Scientist: The target is a DUF2262 domain-containing protein from an Armatimonadota bacterium.

Target sequence: MEPFNFNDTTLGTLTWHSEYREWQGTVQITPTESIEVIISTGNDSSEPADALPEAREQWQTVLDALPKVRDAATAFCISRYCKVEPDHSLSDAEVADHLSMEGVTLQSGFLGAPTIMVHFSDGDLFGGHSVDVEMNGQGDIEGVFLNG

Starting nanobody, numbered sequentially along the chain: QVQLVESGGGSVQAGGSLRLSCAASGSISSFKAMGWFRQAPGKEREGVAALLVGAERAYYANSVKGRFTVSLDNAKNTVYLQMNSLKPEDTALYYCAARNRPLGFNFSQGSFDYWGQGTQVTVSA

Predicted complex (target, then binder):
């Protein structure tokens, strides 16, 4: 099954990957900053485009919540750093500087999973893990965890 | 080559419990996620539960939430599915699966790289 492209007015250029049943692409968080996007259809019988209306709404939810999402990831990392580094050689600002937003996953609540997950790189703060922020469709943060 | 082997299936009356095990030949800590899927006769395989390895975050299909629990024992290299309050509609062949792709948590069956052979669960009314 060959991948194919779709230009979405909200989500930009997306490529369908039938082996994973997901769209992959890049979305803008500022005029100069972009991250990866993954959009899952949630089941194997859906048409690829069936996921896009909800994904557009989910992306707007992320954009509206960006400061809250960044703050949640930062607070999690500062708290964890204090636990795992007793002499606290990095300041809170230095810990925050290790984080970079790298991607977002948008899905219908498959397996009771959150409909939105925002992925941060830890910048080797904890050995190269992902810091993941879970959100619902209303923009409430339901959890933050270290993955990897 | 990673091998996944399920065990613990069997027959039980409605309301009963079973615990499935999935033993891995490789290190489970190298995967991003482990999952349980099931396939009833004449139906497509569907996701039941998933566990993000390392984060101890578990996710469940709405139909099993509150009744099923997934857990991990790193020392034994084994993932478990505790199934309580079983119903006839839980009757299926249950598969263990593993994912090593980074980024995201898409739990559709196409996103899992390694699969076990399945273990049968039969729940009588």
């Amino acid at each position: 099954m060959e991948p194919f492209n779709f230009n979405d007015t909200t989500l930009g250029t997306l490529t369908w990957h039938s082996e994973y049943r997901e769209w992959q692409g890049t979305v803008q968080i500022t005029p100069t900053e972009s991250i990866e996007v993954i959009i899952s259809t949630g089941n194997d019988s859906s048409e690829p485009a069936d996921a896009l209306p909800e994904a557009r709404e989910q992306w707007q939810t992320v954009l509206d919540a960006l400061p809250k999402v960044r703050d949640a990831a930062t607070a999690f990392c500062i708290s964890r750093y204090c636990k795992v580094e007793p002499d606290h050689s990095l300041s809170d600002a230095e810990v925050a500087d290790h984080l970079s937003m790298e991607g977002v996953t948008l899905q219908s609540g498959f397996l009771g999973a959150p409909t939105i997950m925002v992925h941060f790189s830890d910048g080797d703060l904890f050995g190269g893990h992902s810091v993941d922020v879970e959100m619902n469709g209303q923009g409430d943060i339901e959890g933050v965890f270290l993955n990897g | 080559q990673v091998q996944l082997v399920e065990s613990g299936g069997g027959s039980v009356q409605a309301g009963g419990s079973l615990r499935l095990s999935c033993a891995a030949s490789g290190s489970i800590s190298s995967f991003k996620a482990m999952g349980w899927f099931r396939q009833a006769p004449g139906k497509e395989r569907e996701g039941v539960a998933a566990l993000l390895v390392g984060a101890e975050r578990a996710y469940y299909a709405n139909s099993v939430k509150g009744r099923f629990t997934v857990s991990l024992d790193n020392a034994k290299n084994t993932v478990y599915l505790q199934m309580n309050s079983l119903k006839p509609e839980d009757t299926a062949l249950y598969y263990c699966a593993a994912r090593n792709r980074p980024l995201g948590f898409n739990f559709s069956q196409g996103s899992f790289d390694y699969w076990g052979q399945g273990t049968q669960v039969t729940v009588s009314a």

Colleague: All structures and outcomes here are computed predictions, judged at the binding interface rather than measured.

Scientist: Would the nanobody substitutions Tyr59Val + Phe107Trp help or hurt the predicted interaction?

Colleague: Hurt, badly. Tyr59 in CDR2 hydrogen-bonds to target Glu134 and rests against Leu111, Ala113 and Pro114, while Phe107 in CDR3 meets target Phe110, Leu111 and Ala113. Valine cannot make that bond, and tryptophan may crowd the greasy patch, but without a reliable pose these are guesses.

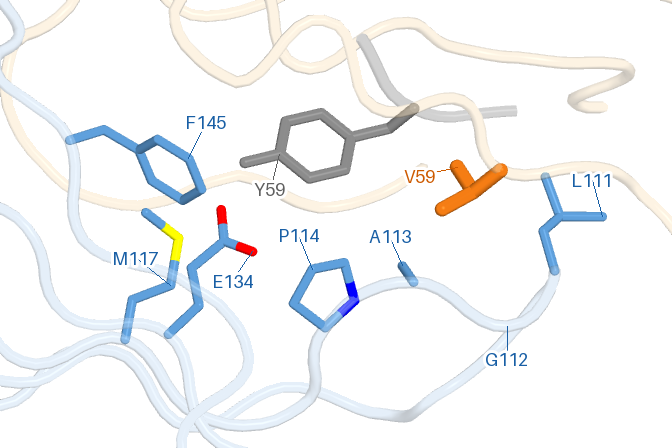
Tyr59Val near target Leu111, Pro114 and Glu134, with the old side chain gray, the new one orange and target residues blue. These views use one predicted model apiece and draw its polar contacts as dashes; the text goes by what most predictions agree on, which may be fewer bonds.

Scientist: Is Leu52Pro + Leu103Arg + Gln109Glu predicted to bind more strongly than the current lead, our starting design?

Colleague: No, about equally. In CDR3, Arg103 turns leucine's contact with target Glu36 into a salt bridge. However, Pro52 in CDR2 loses target Phe145, and Glu109 loses the hydrogen bond to target Asp44, plausibly through charge repulsion. Gains and losses may cancel, and nothing carries forward.

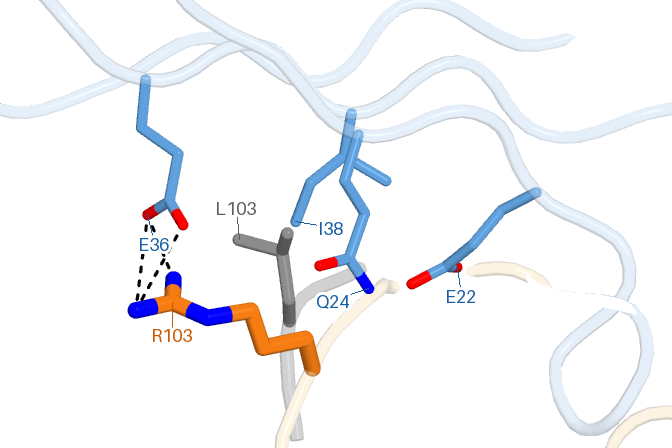
Leu103Arg near target Glu36 and Ile38, with the old binder laid onto the new pose.

Scientist: Does Lys32Arg + Arg57Trp sacrifice predicted binding strength?

Colleague: Yes, it does. Lys32 in CDR1 only grazes target Asn147 and Gly148, but Arg57 in CDR2 pairs with target Glu134 and lies against Phe145. No dependable pose emerges, though losing that positive charge is a likely cost.

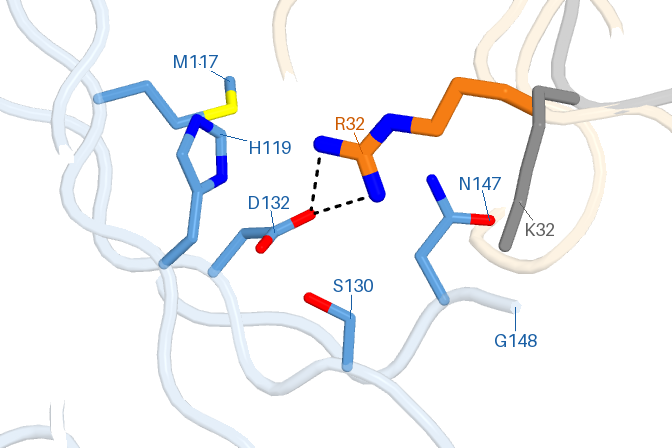
Lys32Arg near target Asn147 and Gly148.

Scientist: Should I prioritize Val53Ser + Asn106Tyr + Gln109Arg when choosing which binders to make?

Colleague: No particular reason; predicted binding is essentially unchanged. Ser53 gives CDR2 a new hydrogen bond to target Asn147. In CDR3, Tyr106 keeps asparagine's bond to target Glu22 but drops the one to Ser40, and Arg109 forms a salt bridge with target Asp44. Binder Tyr59 and Leu103 lose some packing, perhaps offsetting the gains. The lead stays.

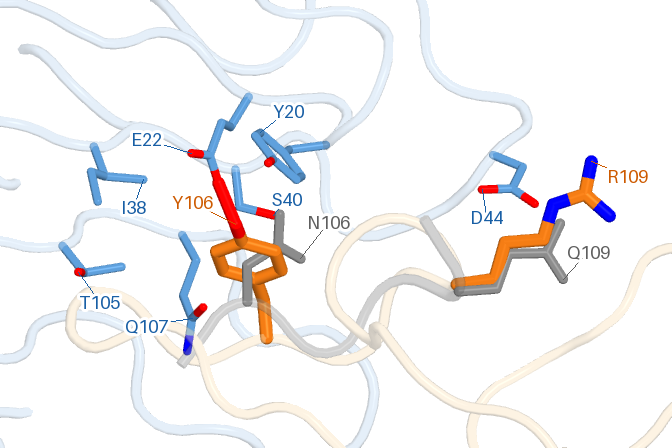
Asn106Tyr + Gln109Arg near target Glu22, Ser40 and Asp44.

Scientist: I only have budget for variants predicted to improve binding. Does Gly54Leu + Ser108Asn qualify?

Colleague: It qualifies; predicted binding rises sharply, and this becomes the current lead. Both original residues hardly reach the target. Now Leu54 in CDR2 nestles against target His129 and Asn147, and Asn108 in CDR3 hydrogen-bonds to the backbone of target Arg21. Binder Arg57 also gains a bond to target Glu142's backbone. The larger side chains probably fill unused space, though their shares cannot be separated.

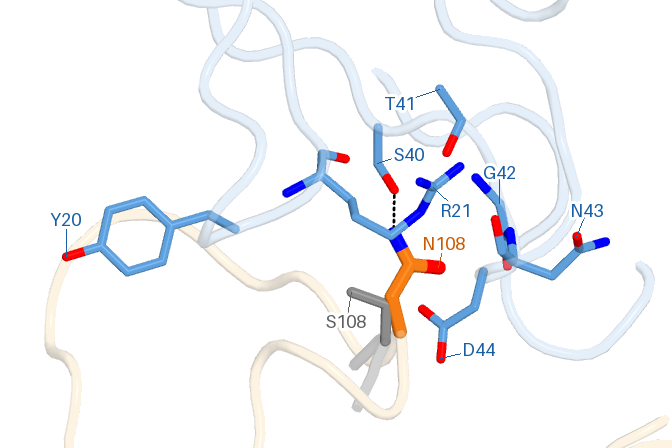
Ser108Asn near target Tyr20, Arg21 and Asp44.

Scientist: Would Leu103Ile + Phe105Leu + Phe107Lys help or hurt that lead in the predictions?

Colleague: Hurt. Within CDR3, Ile103 trades target Ile38 for His119, while Leu105 loses the ring's contacts with target Thr105, Thr115 and Met117. Lys107 still touches target Phe110, but offers a charged chain in place of an aromatic face. Poorer nonpolar packing may explain the decline.

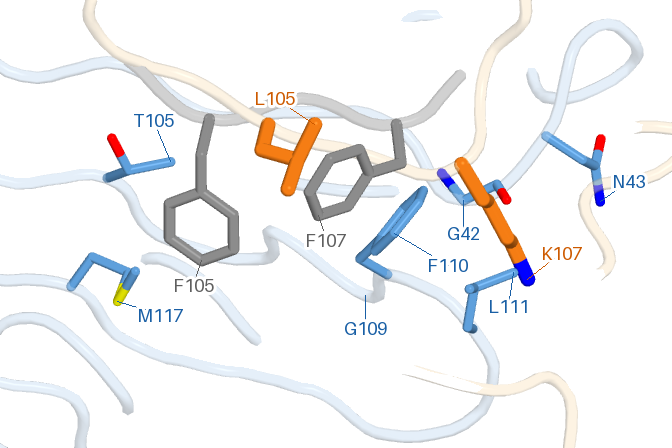
Phe105Leu + Phe107Lys near target Thr105, Phe110 and Met117.

Scientist: Is Leu103Arg + Gly110Ala + Ser111Asn a stronger predicted binder than the current lead?

Colleague: Yes, stronger, so all three CDR3 substitutions carry forward. Where leucine touches target Ile38, Arg103 bridges the acidic Glu36 and Glu102 and lies against His119. From previously almost idle positions, Ala110 meets target Arg21, and Asn111 rests on target Tyr20 and bonds to its backbone. Binder Asn108 loses its Arg21 bond. Arginine suits the acidic pair, but it also appears in the neutral second step, so it cannot take sole credit.

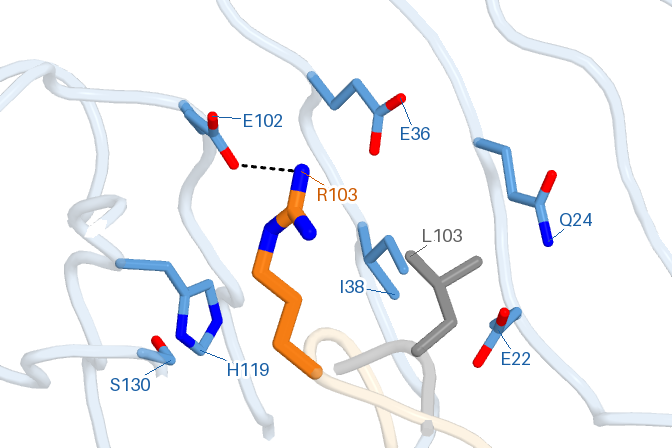
Leu103Arg near target Glu36, Glu102 and His119.

Scientist: Does Leu54Pro + Arg103Trp + Asn106Ser sacrifice modelled binding strength?

Colleague: Yes, a great deal. Pro54 keeps target Asn147 but gives up His129 and Leu146. Trp103 covers target Glu36 and Glu102 without balancing their charge, and Ser106 bonds to target Ser40 instead of Glu22. Binder Leu52 and Arg57 also lose contacts, so the damage is probably spread across both loops.

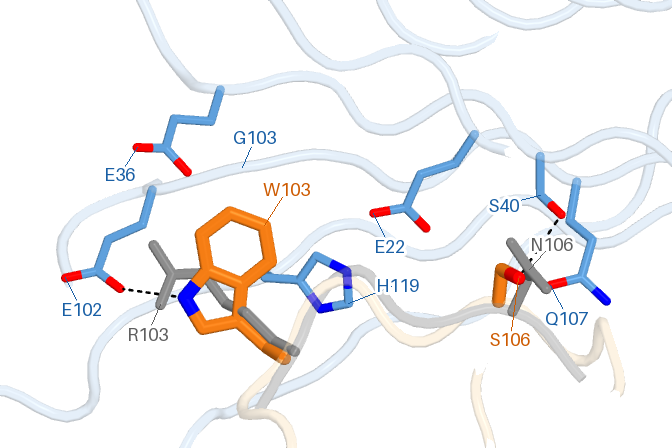
Arg103Trp + Asn106Ser near target Glu36, Ser40 and Glu102.

Scientist: Should I prioritize Leu52His + Tyr59Asp + Phe107Val?

Colleague: No, deprioritize it; predicted binding falls steeply. In the lead, Leu52 and Phe107 lean on target Phe145 and Phe110 respectively, and Tyr59 bonds to target Glu134. The variant has no trustworthy pose, but I suspect it weakens both nonpolar contacts while placing one acid beside another.

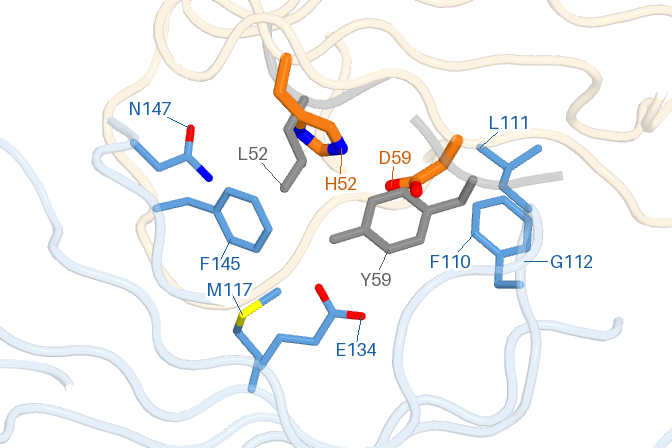
Tyr59Asp + Leu52His near target Glu134 and Phe145.

Scientist: With my budget limited to predicted improvements, does Leu52Tyr + Ala55Leu qualify?

Colleague: It doesn't; expected binding drops a long way. Both original CDR2 residues sit against target Phe145, and both replacements are bulkier. Crowding is plausible, although the variant's placement is too uncertain to show it.

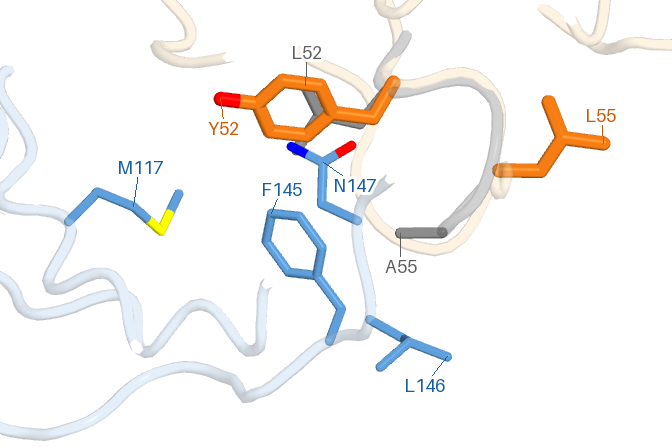
Leu52Tyr + Ala55Leu near target Phe145.

Scientist: Would Lys32Asn + Asn111Gln help or hurt the modelled interaction?

Colleague: Neither, really. Asn32 loses the bond that Lys32 makes to target Gly148's backbone in this lead. Gln111 keeps the backbone bond to target Tyr20 and reaches Glu22, while binder Asn106 lets go of Glu22. It looks like an even exchange, and the lead stands.

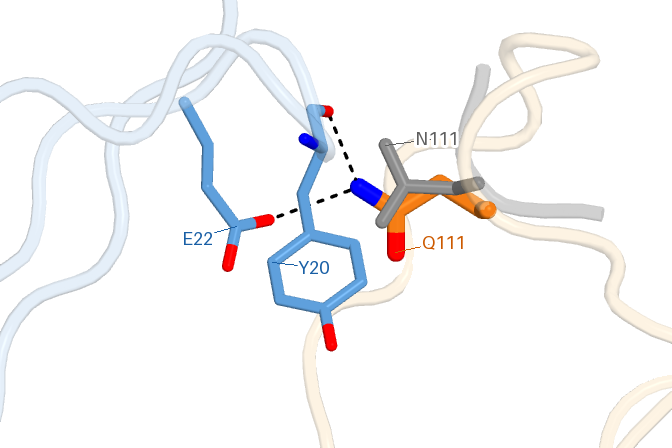
Asn111Gln near target Tyr20 and Glu22.

Scientist: Is Tyr59Lys + Phe105Trp + Asn111Tyr predicted to be stronger than the current lead?

Colleague: No, much weaker. Lys59 replaces tyrosine's hydrogen bond to target Glu134 with a salt bridge. Trp105 settles against target Thr115 and Met117, whereas this lead's Phe105 only brushes the surface. Tyr111 swaps the bond to target Tyr20's backbone for one to Glu22, and binder Arg101 loses its Glu22 salt bridge. These losses may matter, but the contacts don't explain so large a fall.

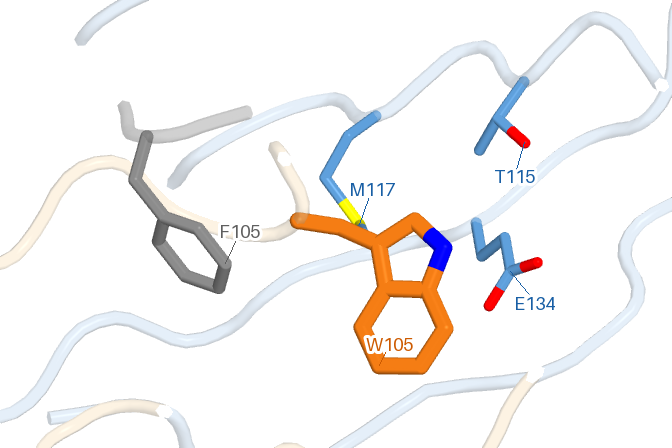
Phe105Trp near target Thr115 and Met117, with the old binder laid onto the new pose.

Scientist: Does Arg103Glu + Phe105Tyr + Ala110Leu sacrifice predicted strength?

Colleague: Yes, strength is lost. Glu103 abandons both salt bridges and merely skims target Ile38. Tyr105 gains contact with target Thr105, Met117, His119 and Asn147, and Leu110 still meets target Arg21. Reversing the charge beside two target glutamates is the likeliest cause, though it isn't isolated.

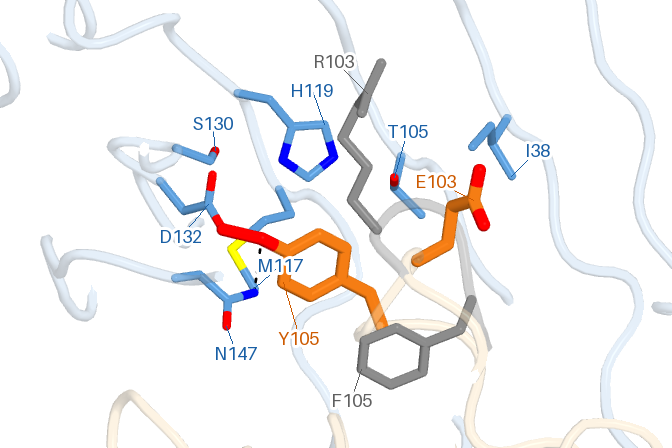
Phe105Tyr + Arg103Glu near target Ile38, Met117 and His119, with the old binder laid onto the new pose.

Scientist: Should Tyr59Met + Phe105Gln be a priority?

Colleague: No; computed binding falls sharply. Met59 loses target Glu134 and only brushes Leu111. Gln105 adds hydrogen bonds to target Gln107 and Asp132, yet binder Arg101 again parts from target Glu22. Every variant replacing Tyr59 fares far worse, suggesting its ring and hydroxyl matter, although other substitutions always accompany the change.

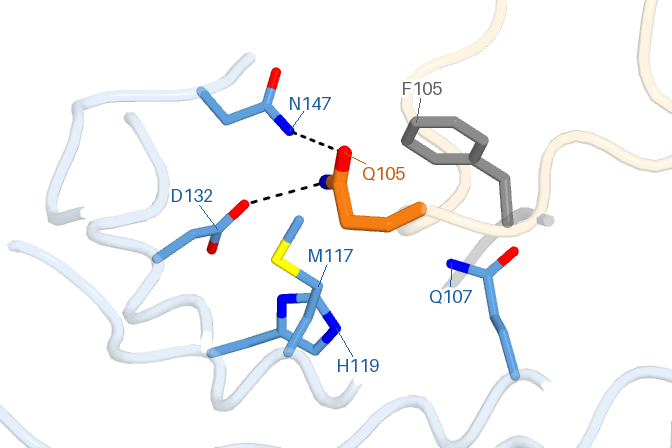
Phe105Gln near target Gln107, Met117 and Asp132.

Scientist: Does Leu52Met + Phe105Pro + Asn108Ser earn a place in my budget for predicted improvements?

Colleague: It doesn't; predicted binding goes down. Met52 shifts from target Phe145 to Asn147, and Ser108 loses the bond Asn108 now makes to target Asp44. Pro105 gains contacts with target Ala113, Pro114 and Met117, but binder Arg101 and Arg103 lose their respective salt bridges to Glu22 and Glu36. Arg103 pairs with target Glu22 instead, so proline may be reshaping CDR3.

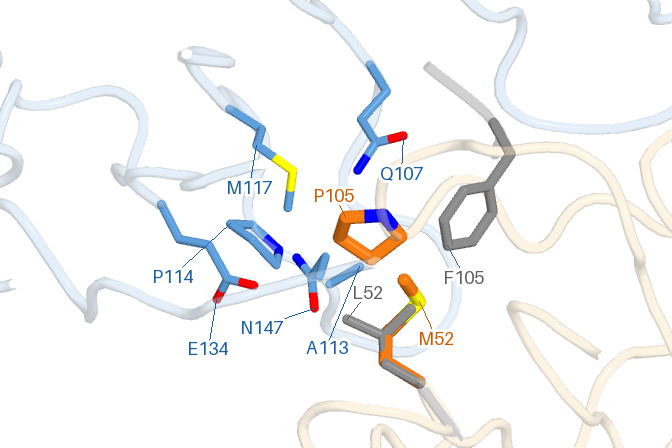
Phe105Pro + Leu52Met near target Pro114, Met117 and Asn147, with the old binder laid onto the new pose.

Scientist: Which design comes out best overall?

Colleague: The one carrying Gly54Leu + Leu103Arg + Ser108Asn + Gly110Ala + Ser111Asn. It is predicted to bind far better than the start, with moderate confidence in its interface.

Its sequence: QVQLVESGGGSVQAGGSLRLSCAASGSISSFKAMGWFRQAPGKEREGVAALLVLAERAYYANSVKGRFTVSLDNAKNTVYLQMNSLKPEDTALYYCAARNRPRGFNFNQANFDYWGQGTQVTVSA

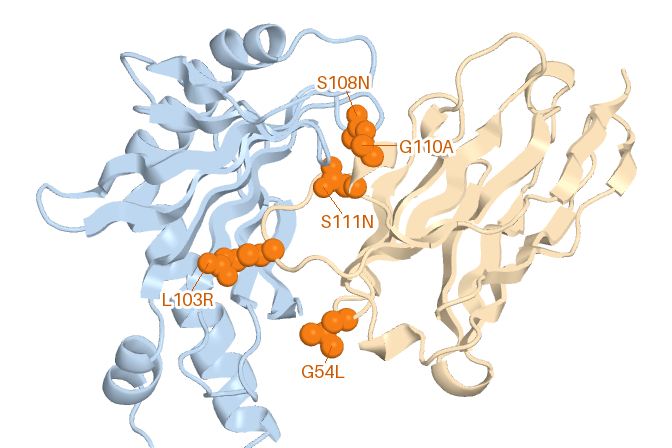
The final complex, with the target pale blue, the binder pale orange and side chains that differ from the start as orange spheres.

Scientist: What does this target want from a binder?

Colleague: The predictions favor positive charge facing its glutamates: binder Arg57 at Glu134, Arg101 at Glu22, and Arg103 at Glu36 and Glu102, with Tyr59 also bonding to Glu134. They favor modest nonpolar side chains, Leu52 and Ala55, on target Phe145, along with Leu54 beside target His129 and aromatic Phe107 against target Phe110. In CDR3, amides at 106, 108, 109 and 111 supply hydrogen bonds to target Glu22, Asp44 and the Tyr20 backbone, while Ala110 touches Arg21.

They disfavor replacing Tyr59, enlarging binder positions 52 and 55 together, or removing the charge at 57 or 103. No variant replacing Phe105 improves, even when it gains contacts. Since substitutions always come in groups, each preference for a single position remains an inference.